An antibody against a FeoA-like protein from Petrotoga

The surface this antibody covers takes in a helix, the strands beside it and several loops, mixing exposed hydrophobic side chains with charged ones and open backbone. It belongs to our target, the ferrous iron transporter FeoA-like domain-containing protein from Petrotoga. Every structure and every effect on binding described here comes from computation, not from an experiment.

The target sequence is: MYLIELHNGDKAIVKRINGGTNLTRRLLQMGVIPGVEIKVIRNNKYGPMILEIFGNKVMIGRGMASAIEVG

The binder, an antibody Fv, starts as: VH: QVHLVQSGSELKKPGASVKVSCKASGYTFTDYPVKWVRQAPGQGLEWMGWILTDIGFKAYAQGFTGRFVFSLDTSVDTAFLEISSLKTEDTGIYYCATLLISDSSSSSGSPSYSEVWGRGTLVTVSS VL: QSVLTQPPSASGTPGQSVNISCSGSSSVNLSQGVYWYQQLPGTAPKLLIYRNDARPSGVPDRFSGSKSDTSASLAISGLRSEDEADYYCATLDKSLMAELFGGGTKLTVL

Predicted structure:
Amino acid sequence: MYLIELHNGDKAIVKRINGGTNLTRRLLQMGVIPGVEIKVIRNNKYGPMILEIFGNKVMIGRGMASAIEVG
Amino acid sequence: QVHLVQSGSELKKPGASVKVSCKASGYTFTDYPVKWVRQAPGQGLEWMGWILTDIGFKAYAQGFTGRFVFSLDTSVDTAFLEISSLKTEDTGIYYCATLLISDSSSSSGSPSYSEVWGRGTLVTVSS
Amino acid sequence: QSVLTQPPSASGTPGQSVNISCSGSSSVNLSQGVYWYQQLPGTAPKLLIYRNDARPSGVPDRFSGSKSDTSASLAISGLRSEDEADYYCATLDKSLMAELFGGGTKLTVL
Repeated sequence: MYLIELHNGDKAIVKRINGGTNLTRRLLQMGVIPGVEIKVIRNNKYGPMILEIFGNKVMIGRGMASAIEVG
Repeated sequence: QVHLVQSGSELKKPGASVKVSCKASGYTFTDYPVKWVRQAPGQGLEWMGWILTDIGFKAYAQGFTGRFVFSLDTSVDTAFLEISSLKTEDTGIYYCATLLISDSSSSSGSPSYSEVWGRGTLVTVSS
Repeated sequence: QSVLTQPPSASGTPGQSVNISCSGSSSVNLSQGVYWYQQLPGTAPKLLIYRNDARPSGVPDRFSGSKSDTSASLAISGLRSEDEADYYCATLDKSLMAELFGGGTKLTVL
């Protein structure tokens, strides 16, 4: 299952990042790390998503979000 | 069932090198990272770092950025820890561990989380 | 520096309850929750509690966890002699991309 499939208020744990080294490094720096819990604040099914990670709100584009596999 | 099988204990002299293996079975090795944890004799747990098993990205804790190298052989589902220029203070038990996360699309609505640990590899460094 | 502090020891008698505390220094971010590990003598650590109060499958409900803003507690009810072990708290730390362990608590069951 991928992060972009989740709805507002859903929580999930990061399983892995399906991307190249540069994309993976960027996501890790944003706190998207295997084992970390993410809460979806806003997903309108187009445009950027708003997430809560480590207690902070983070905006992420759908391209990057589509690479995040969650459980 | 999920297992991490670690290589056997090692007795080394200062200045030598050691390579500890951690062979995974019972799950898709490239789906989950491997973390490494050291425990010196009579001491607590010390996080050393982790490696992403799909792309080989490595993160080392401060203090482990020099002589400690994580590596993989994904053809045999194995992670490795290599320690070069061994010192007596490197003596300890070295654990590998991974996490298992279920698919959140299940009827529970919440992911399950578990960890699987190897039994540890004792490395003894003495002159 | 980021530190999780535990009492070095704790004790209790069979059948009673014990709490083991875990306190974060001011720089520690506990938003990912506190994890608890049991290490029986001569064995690898075992995860007892994740994200403050959740139990992995197979962990008995006499182990429970709680958290406030800067601290956490592991409660063990119905103490048994086999609970004699070292207990570690831990959390995930974004700045380290890492797991941060407490110093451990040796639990003696008298």

Numbering runs sequentially along each chain. Binder residues are marked heavy or light, and all others are the target's. In the starting model, the heavy chain reaches R16, T24, L28, P34 and a patch formed by I13, K15 and G71. The light chain gathers around V36, E37 and F54. Each trial mutates the running best, which at first is the starting design.

Does heavy D54→N, in CDR-H2, strengthen binding? Yes, predicted binding is far stronger. The aspartate only grazes I17, whereas the asparagine hydrogen-bonds to its backbone, and heavy Y32 now packs on K15. An amide can donate a hydrogen bond where a charged carboxylate cannot, which probably suits this exposed backbone. The mutation is carried forward in the running best.

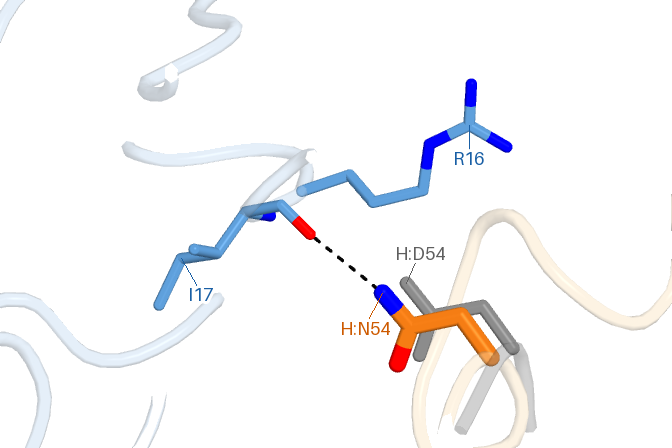
Heavy D54→N beside R16 and I17, with the old side chain gray, the new one orange and target residues blue. Dashes in these pictures mark polar contacts in a single prediction; the text follows the consensus of the predictions, so the two can differ.

Do heavy T30→I, heavy I101→N and light Y35→F leave affinity intact? No, predicted affinity drops sharply, and the variant cannot be placed reliably. Heavy T30 and light Y35 only brush the target, but heavy I101 in CDR-H3 packs on I13, K15 and G71. A polar amide may suit that patch poorly, though the mutations are not tested separately.

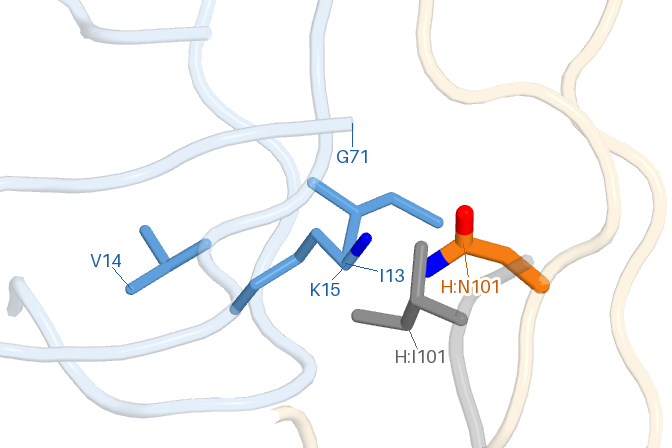
Heavy I101→N with I13, V14, K15 and G71.

After heavy Y32→Q, light N29→D and light S31→D, does the binder attach better? No, it is predicted to attach far less well, with no dependable pose. In the running best, both light residues, in CDR-L1, hydrogen-bond to the backbone of F54, and heavy Y32 lies against K15. Neighbouring carboxylates could repel each other and make poor partners for that backbone.

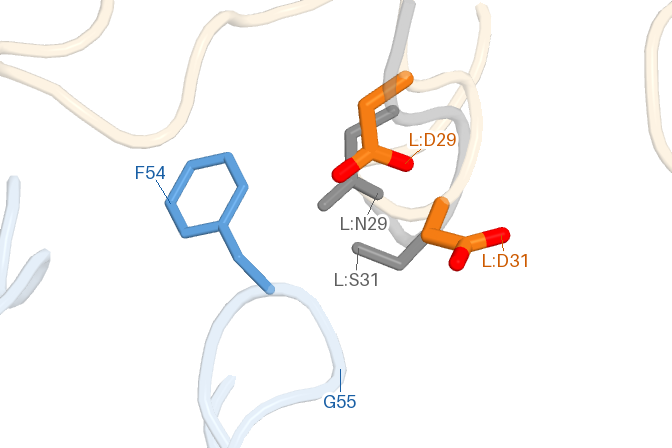
Light S31→D and light N29→D near F54 and G55, laid onto the earlier design's pose.

Suppose we introduce heavy I55→V, in CDR-H2: what happens to binding? The prediction stays about the same. Isoleucine packs on T24 in the helix, while valine, a carbon shorter, only skims G19 and T24. Close packing here seems dispensable, but with nothing gained, the running best keeps isoleucine.

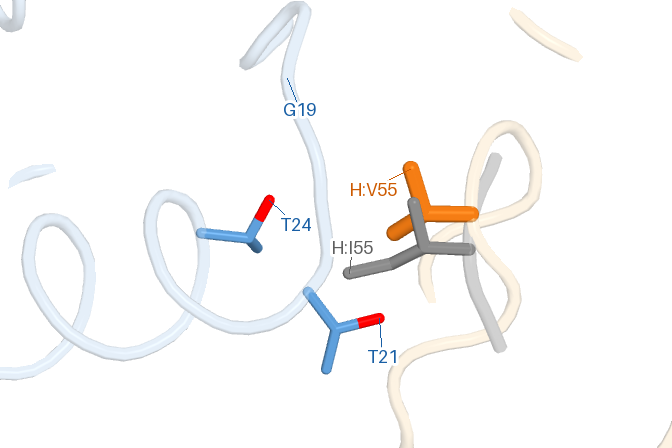
Heavy I55→V with G19, T21 and T24.

Do heavy D31→I, light N29→G and light L92→Y strengthen binding? No, computed binding is far weaker, and the binder's placement becomes uncertain. Isoleucine cannot make heavy D31's salt bridge with R16, and glycine lacks the amide of light N29. Tyrosine may also be too bulky where light L92 fits against V36 and F54. Any of these could be responsible.

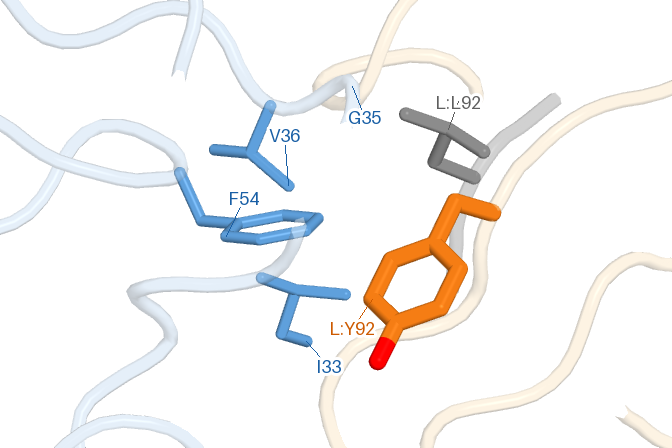
Light L92→Y with I33, G35, V36 and F54, laid onto the earlier design's pose.

Does heavy I55→P leave affinity intact? No, predicted affinity drops. Proline gives up the packing on T24 for glancing contact with G19, T21 and T24. Heavy D31 gains packing on R16 and heavy L99 on G35, but heavy N54 loses its bond to I17. Since valine is tolerated, the likelier problem is that proline's constrained backbone disturbs its neighbour.

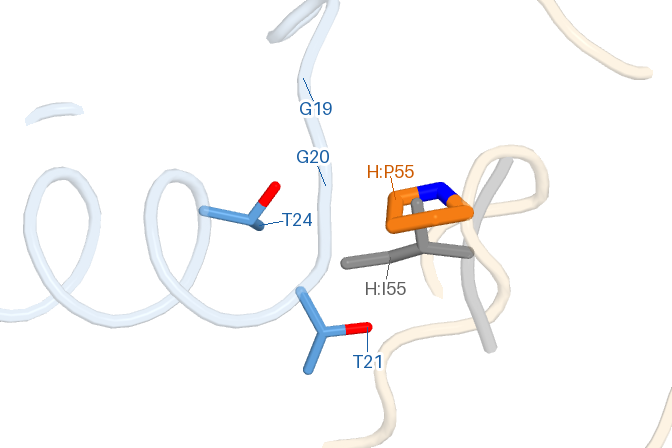
Heavy I55→P with G19, G20, T21 and T24.

With heavy Y32→E, light Q32→K and light P56→A, does the binder hold on better? No, the predicted hold is much poorer, and no trustworthy complex emerges. Light Q32 normally packs on V36, E37 and F54 and hydrogen-bonds to the backbone of E37, while light P56 makes no lasting contact. The new charges look complementary to K15 and E37, but may not repay the loss of well-fitted side chains.

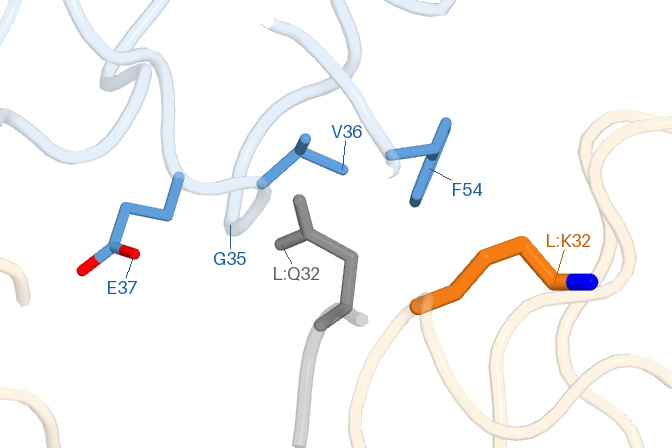
Light Q32→K with G35, V36, E37 and F54.

What happens if we introduce heavy P33→R, heavy Y113→D and light S31→I? Predicted binding falls steeply, leaving the pose unresolved. Heavy P33 rests on P34, a small nonpolar contact that a long, charged arginine might disrupt. Isoleucine removes the hydroxyl of light S31 beside F54, and heavy Y113 has only a faint hold on I13 and G35 to lose. The effects cannot be separated.

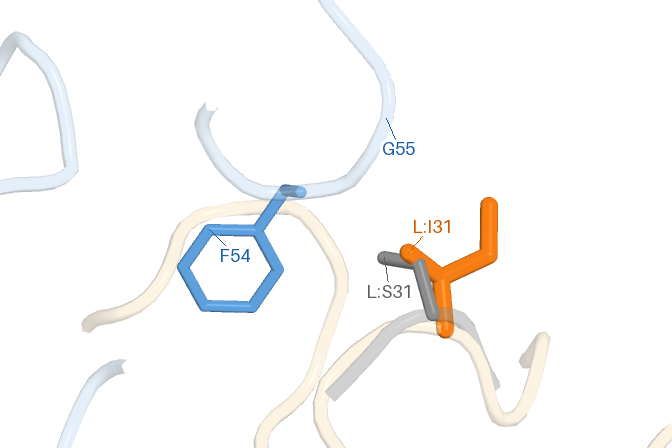
Light S31→I near F54 and G55, laid onto the earlier design's pose.

Does light K94→M, in CDR-L3, strengthen binding? No, it is predicted to weaken it. Lysine packs on M30, G31 and F54, and methionine keeps G31 and F54 but misses M30. Light N29 and light S31 also lose their hydrogen bonds to F54, and light S31 its packing there. A similar length evidently does not preserve the arrangement around F54.

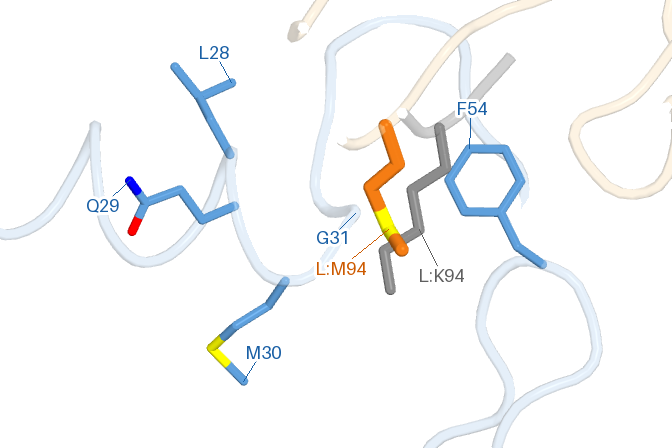
Light K94→M with L28, Q29, M30, G31 and F54.

Is affinity intact after light K94→T? No, modelled affinity drops. Threonine packs on G31, I33 and F54, but the M30 contact and the same hydrogen bonds to F54 disappear, and light L92 leaves V36. With a long nonpolar replacement and a short polar one faring alike, lysine may be helping to position the neighbouring light-chain residues.

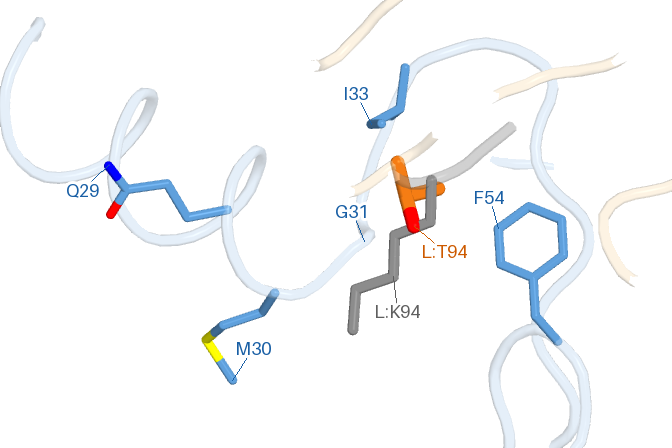
Light K94→T with Q29, M30, G31, I33 and F54.

Does the binder attach better after heavy D31→E, heavy Y32→I and heavy L99→Y? No, attachment is predicted to be far worse, without a credible pose. Glutamate keeps the charge that pairs with R16 but changes its reach, and isoleucine removes the ring lying on K15. Tyrosine adds bulk where heavy L99 just grazes P34 and G35. Crowding is plausible, but the cause is unsettled.

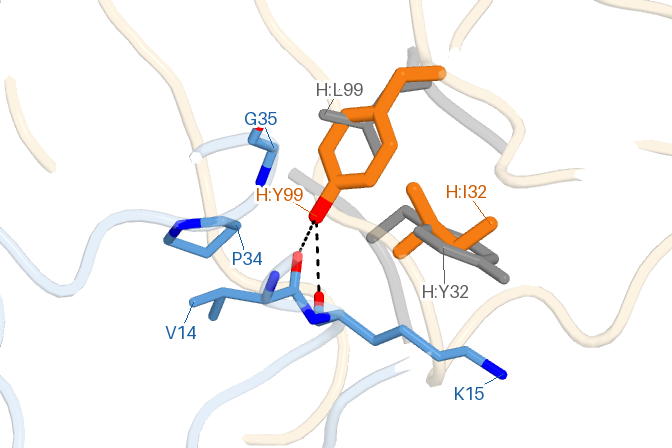
Heavy L99→Y and heavy Y32→I with V14, K15, P34 and G35.

Take heavy Y32→W, heavy L52→W and light N29→T: what happens to binding? It decreases greatly in the prediction, and the model finds no convincing placement. Tryptophan may be too large both against K15 and where heavy L52 brushes T24 and P34. Threonine, meanwhile, might not reach the F54 backbone as light N29 does.

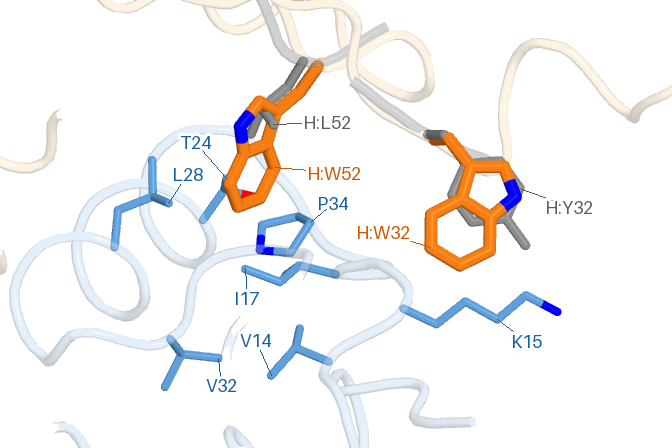
Heavy L52→W and heavy Y32→W with V14, K15, I17, T24, L28, V32 and P34.

Do heavy I101→F, light Q32→L and light K94→Y strengthen binding? No, predicted binding is much weaker. Phenylalanine keeps no stable contact where isoleucine covers I13, K15 and G71. Leucine retains V36 and F54 but loses E37, and tyrosine retains G31 and F54 but loses M30. Heavy Y113 gains a hydrogen bond to the backbone of G71, yet light N29 and light S31 lose theirs to F54, and light L92 slips off V36. Added hydrophobicity seems a poor substitute for fit.

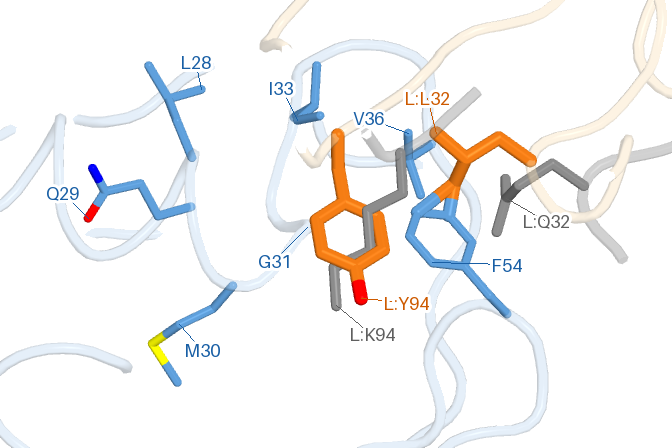
Light K94→Y and light Q32→L with L28, Q29, M30, G31, I33, V36 and F54.

Does heavy N54→Q leave affinity intact? No, computed affinity drops a long way. Glutamine still hydrogen-bonds to the backbone of I17, but heavy I101 loses G71, light S31 its bond to F54, and light L92 its packing on V36. The longer side chain may keep its own bond by shifting the whole binder, so length seems to matter along with the amide.

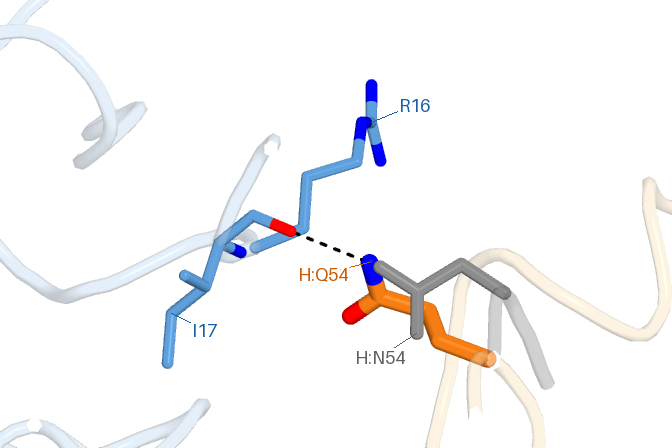
Heavy N54→Q beside R16 and I17.

After heavy N54→T, heavy Y113→R and light D93→S, does the binder attach better? No, it is expected to attach far less well, and its position is left in doubt. Threonine may be too short for asparagine's bond to I17. Heavy Y113 and light D93 barely meet the target, near I13 and F54 respectively, but their changes in charge could also contribute.

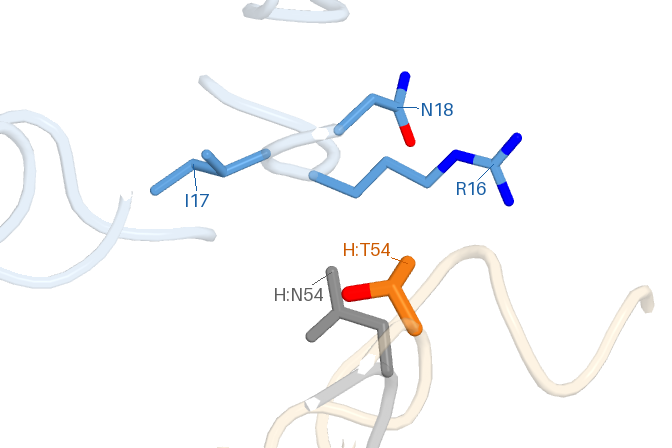
Heavy N54→T with R16, I17 and N18.

What happens when we introduce heavy I55→K? Predicted binding decreases. Lysine leaves T24 and only brushes G19. Light L92 trades F54 for G35, and light M97 gains Q29, suggesting a small shift of the binder. Set beside valine and proline, this points to a preference for a branched, nonpolar side chain here.

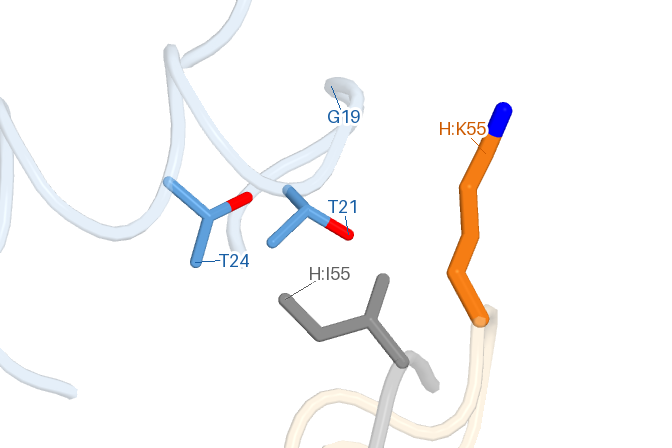
Heavy I55→K with G19, T21 and T24.

Does heavy D31→F, in CDR-H1, strengthen binding? No, the prediction is far weaker, with no reliable pose. Aspartate packs on K15 and forms a salt bridge with R16, and phenylalanine replaces that charge with a bulky ring. This mutation stands alone, so the position clearly matters in the model, probably because a short acid suits this basic patch.

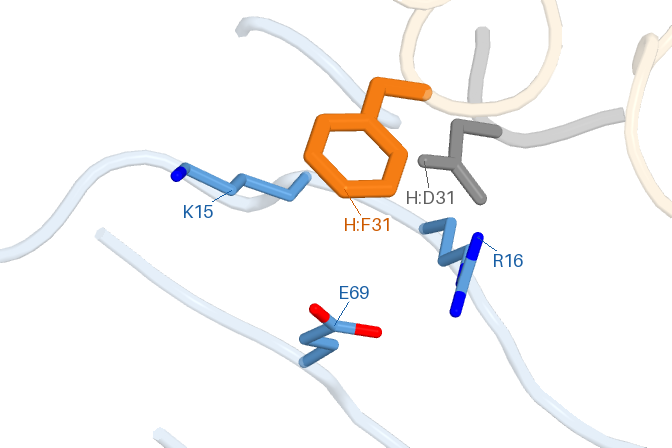
Heavy D31→F with K15, R16 and E69.

Do heavy L99→I, heavy S110→D and light A54→K leave affinity as it is? No, predicted affinity actually increases. In CDR-H3, leucine only grazes P34 and G35, whereas isoleucine packs on P34, perhaps because it branches closer to the backbone. The other positions make no lasting target contact before or after, though their new charges could act indirectly. No single mutation can take the credit, and all are carried forward.

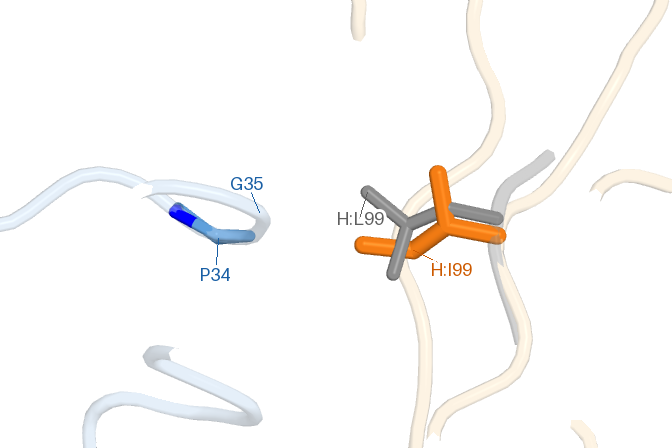
Heavy L99→I with P34 and G35.

That variant is the overall best, combining heavy D54→N, heavy L99→I, heavy S110→D and light A54→K. It is predicted to bind far better than the start, with a confidently modelled interface.

Its sequence is: VH: QVHLVQSGSELKKPGASVKVSCKASGYTFTDYPVKWVRQAPGQGLEWMGWILTNIGFKAYAQGFTGRFVFSLDTSVDTAFLEISSLKTEDTGIYYCATILISDSSSSSGDPSYSEVWGRGTLVTVSS VL: QSVLTQPPSASGTPGQSVNISCSGSSSVNLSQGVYWYQQLPGTAPKLLIYRNDKRPSGVPDRFSGSKSDTSASLAISGLRSEDEADYYCATLDKSLMAELFGGGTKLTVL

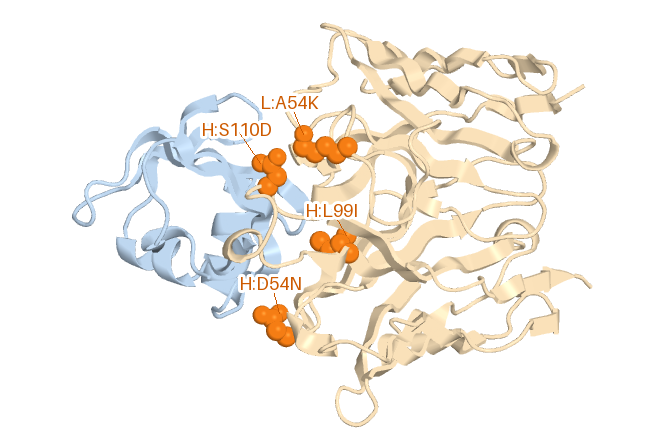
The whole final complex, with the target pale blue, the binder pale orange and side chains that differ from the start as orange spheres.

So what does this target want? Along its K15 to I17 stretch, the predictions favor a short acid at heavy 31 for R16 and asparagine at heavy 54 for the backbone of I17. Around F54 they favor lysine at light 94, with light N29, S31, Q32 and L92 keeping their hydrogen bonds and packing, although those neighbours are only ever mutated alongside other positions.

For packing, the favored design has heavy Y32 on K15, heavy I101 on I13, K15 and G71, and heavy P33 and I99 on P34, with isoleucine or valine acceptable at heavy 55. Heavy W50, heavy F57 and light M97 cover L28, and light R51 pairs with E37, but no trial tests them.

The predictions argue against glutamine or aspartate at heavy 54, a nonpolar ring at heavy 31, proline or lysine at heavy 55, and replacing light K94. Combinations that put bulky aromatics or new charges into existing contacts also fare badly. On this surface, they favor modest changes that add a contact while leaving the others in place.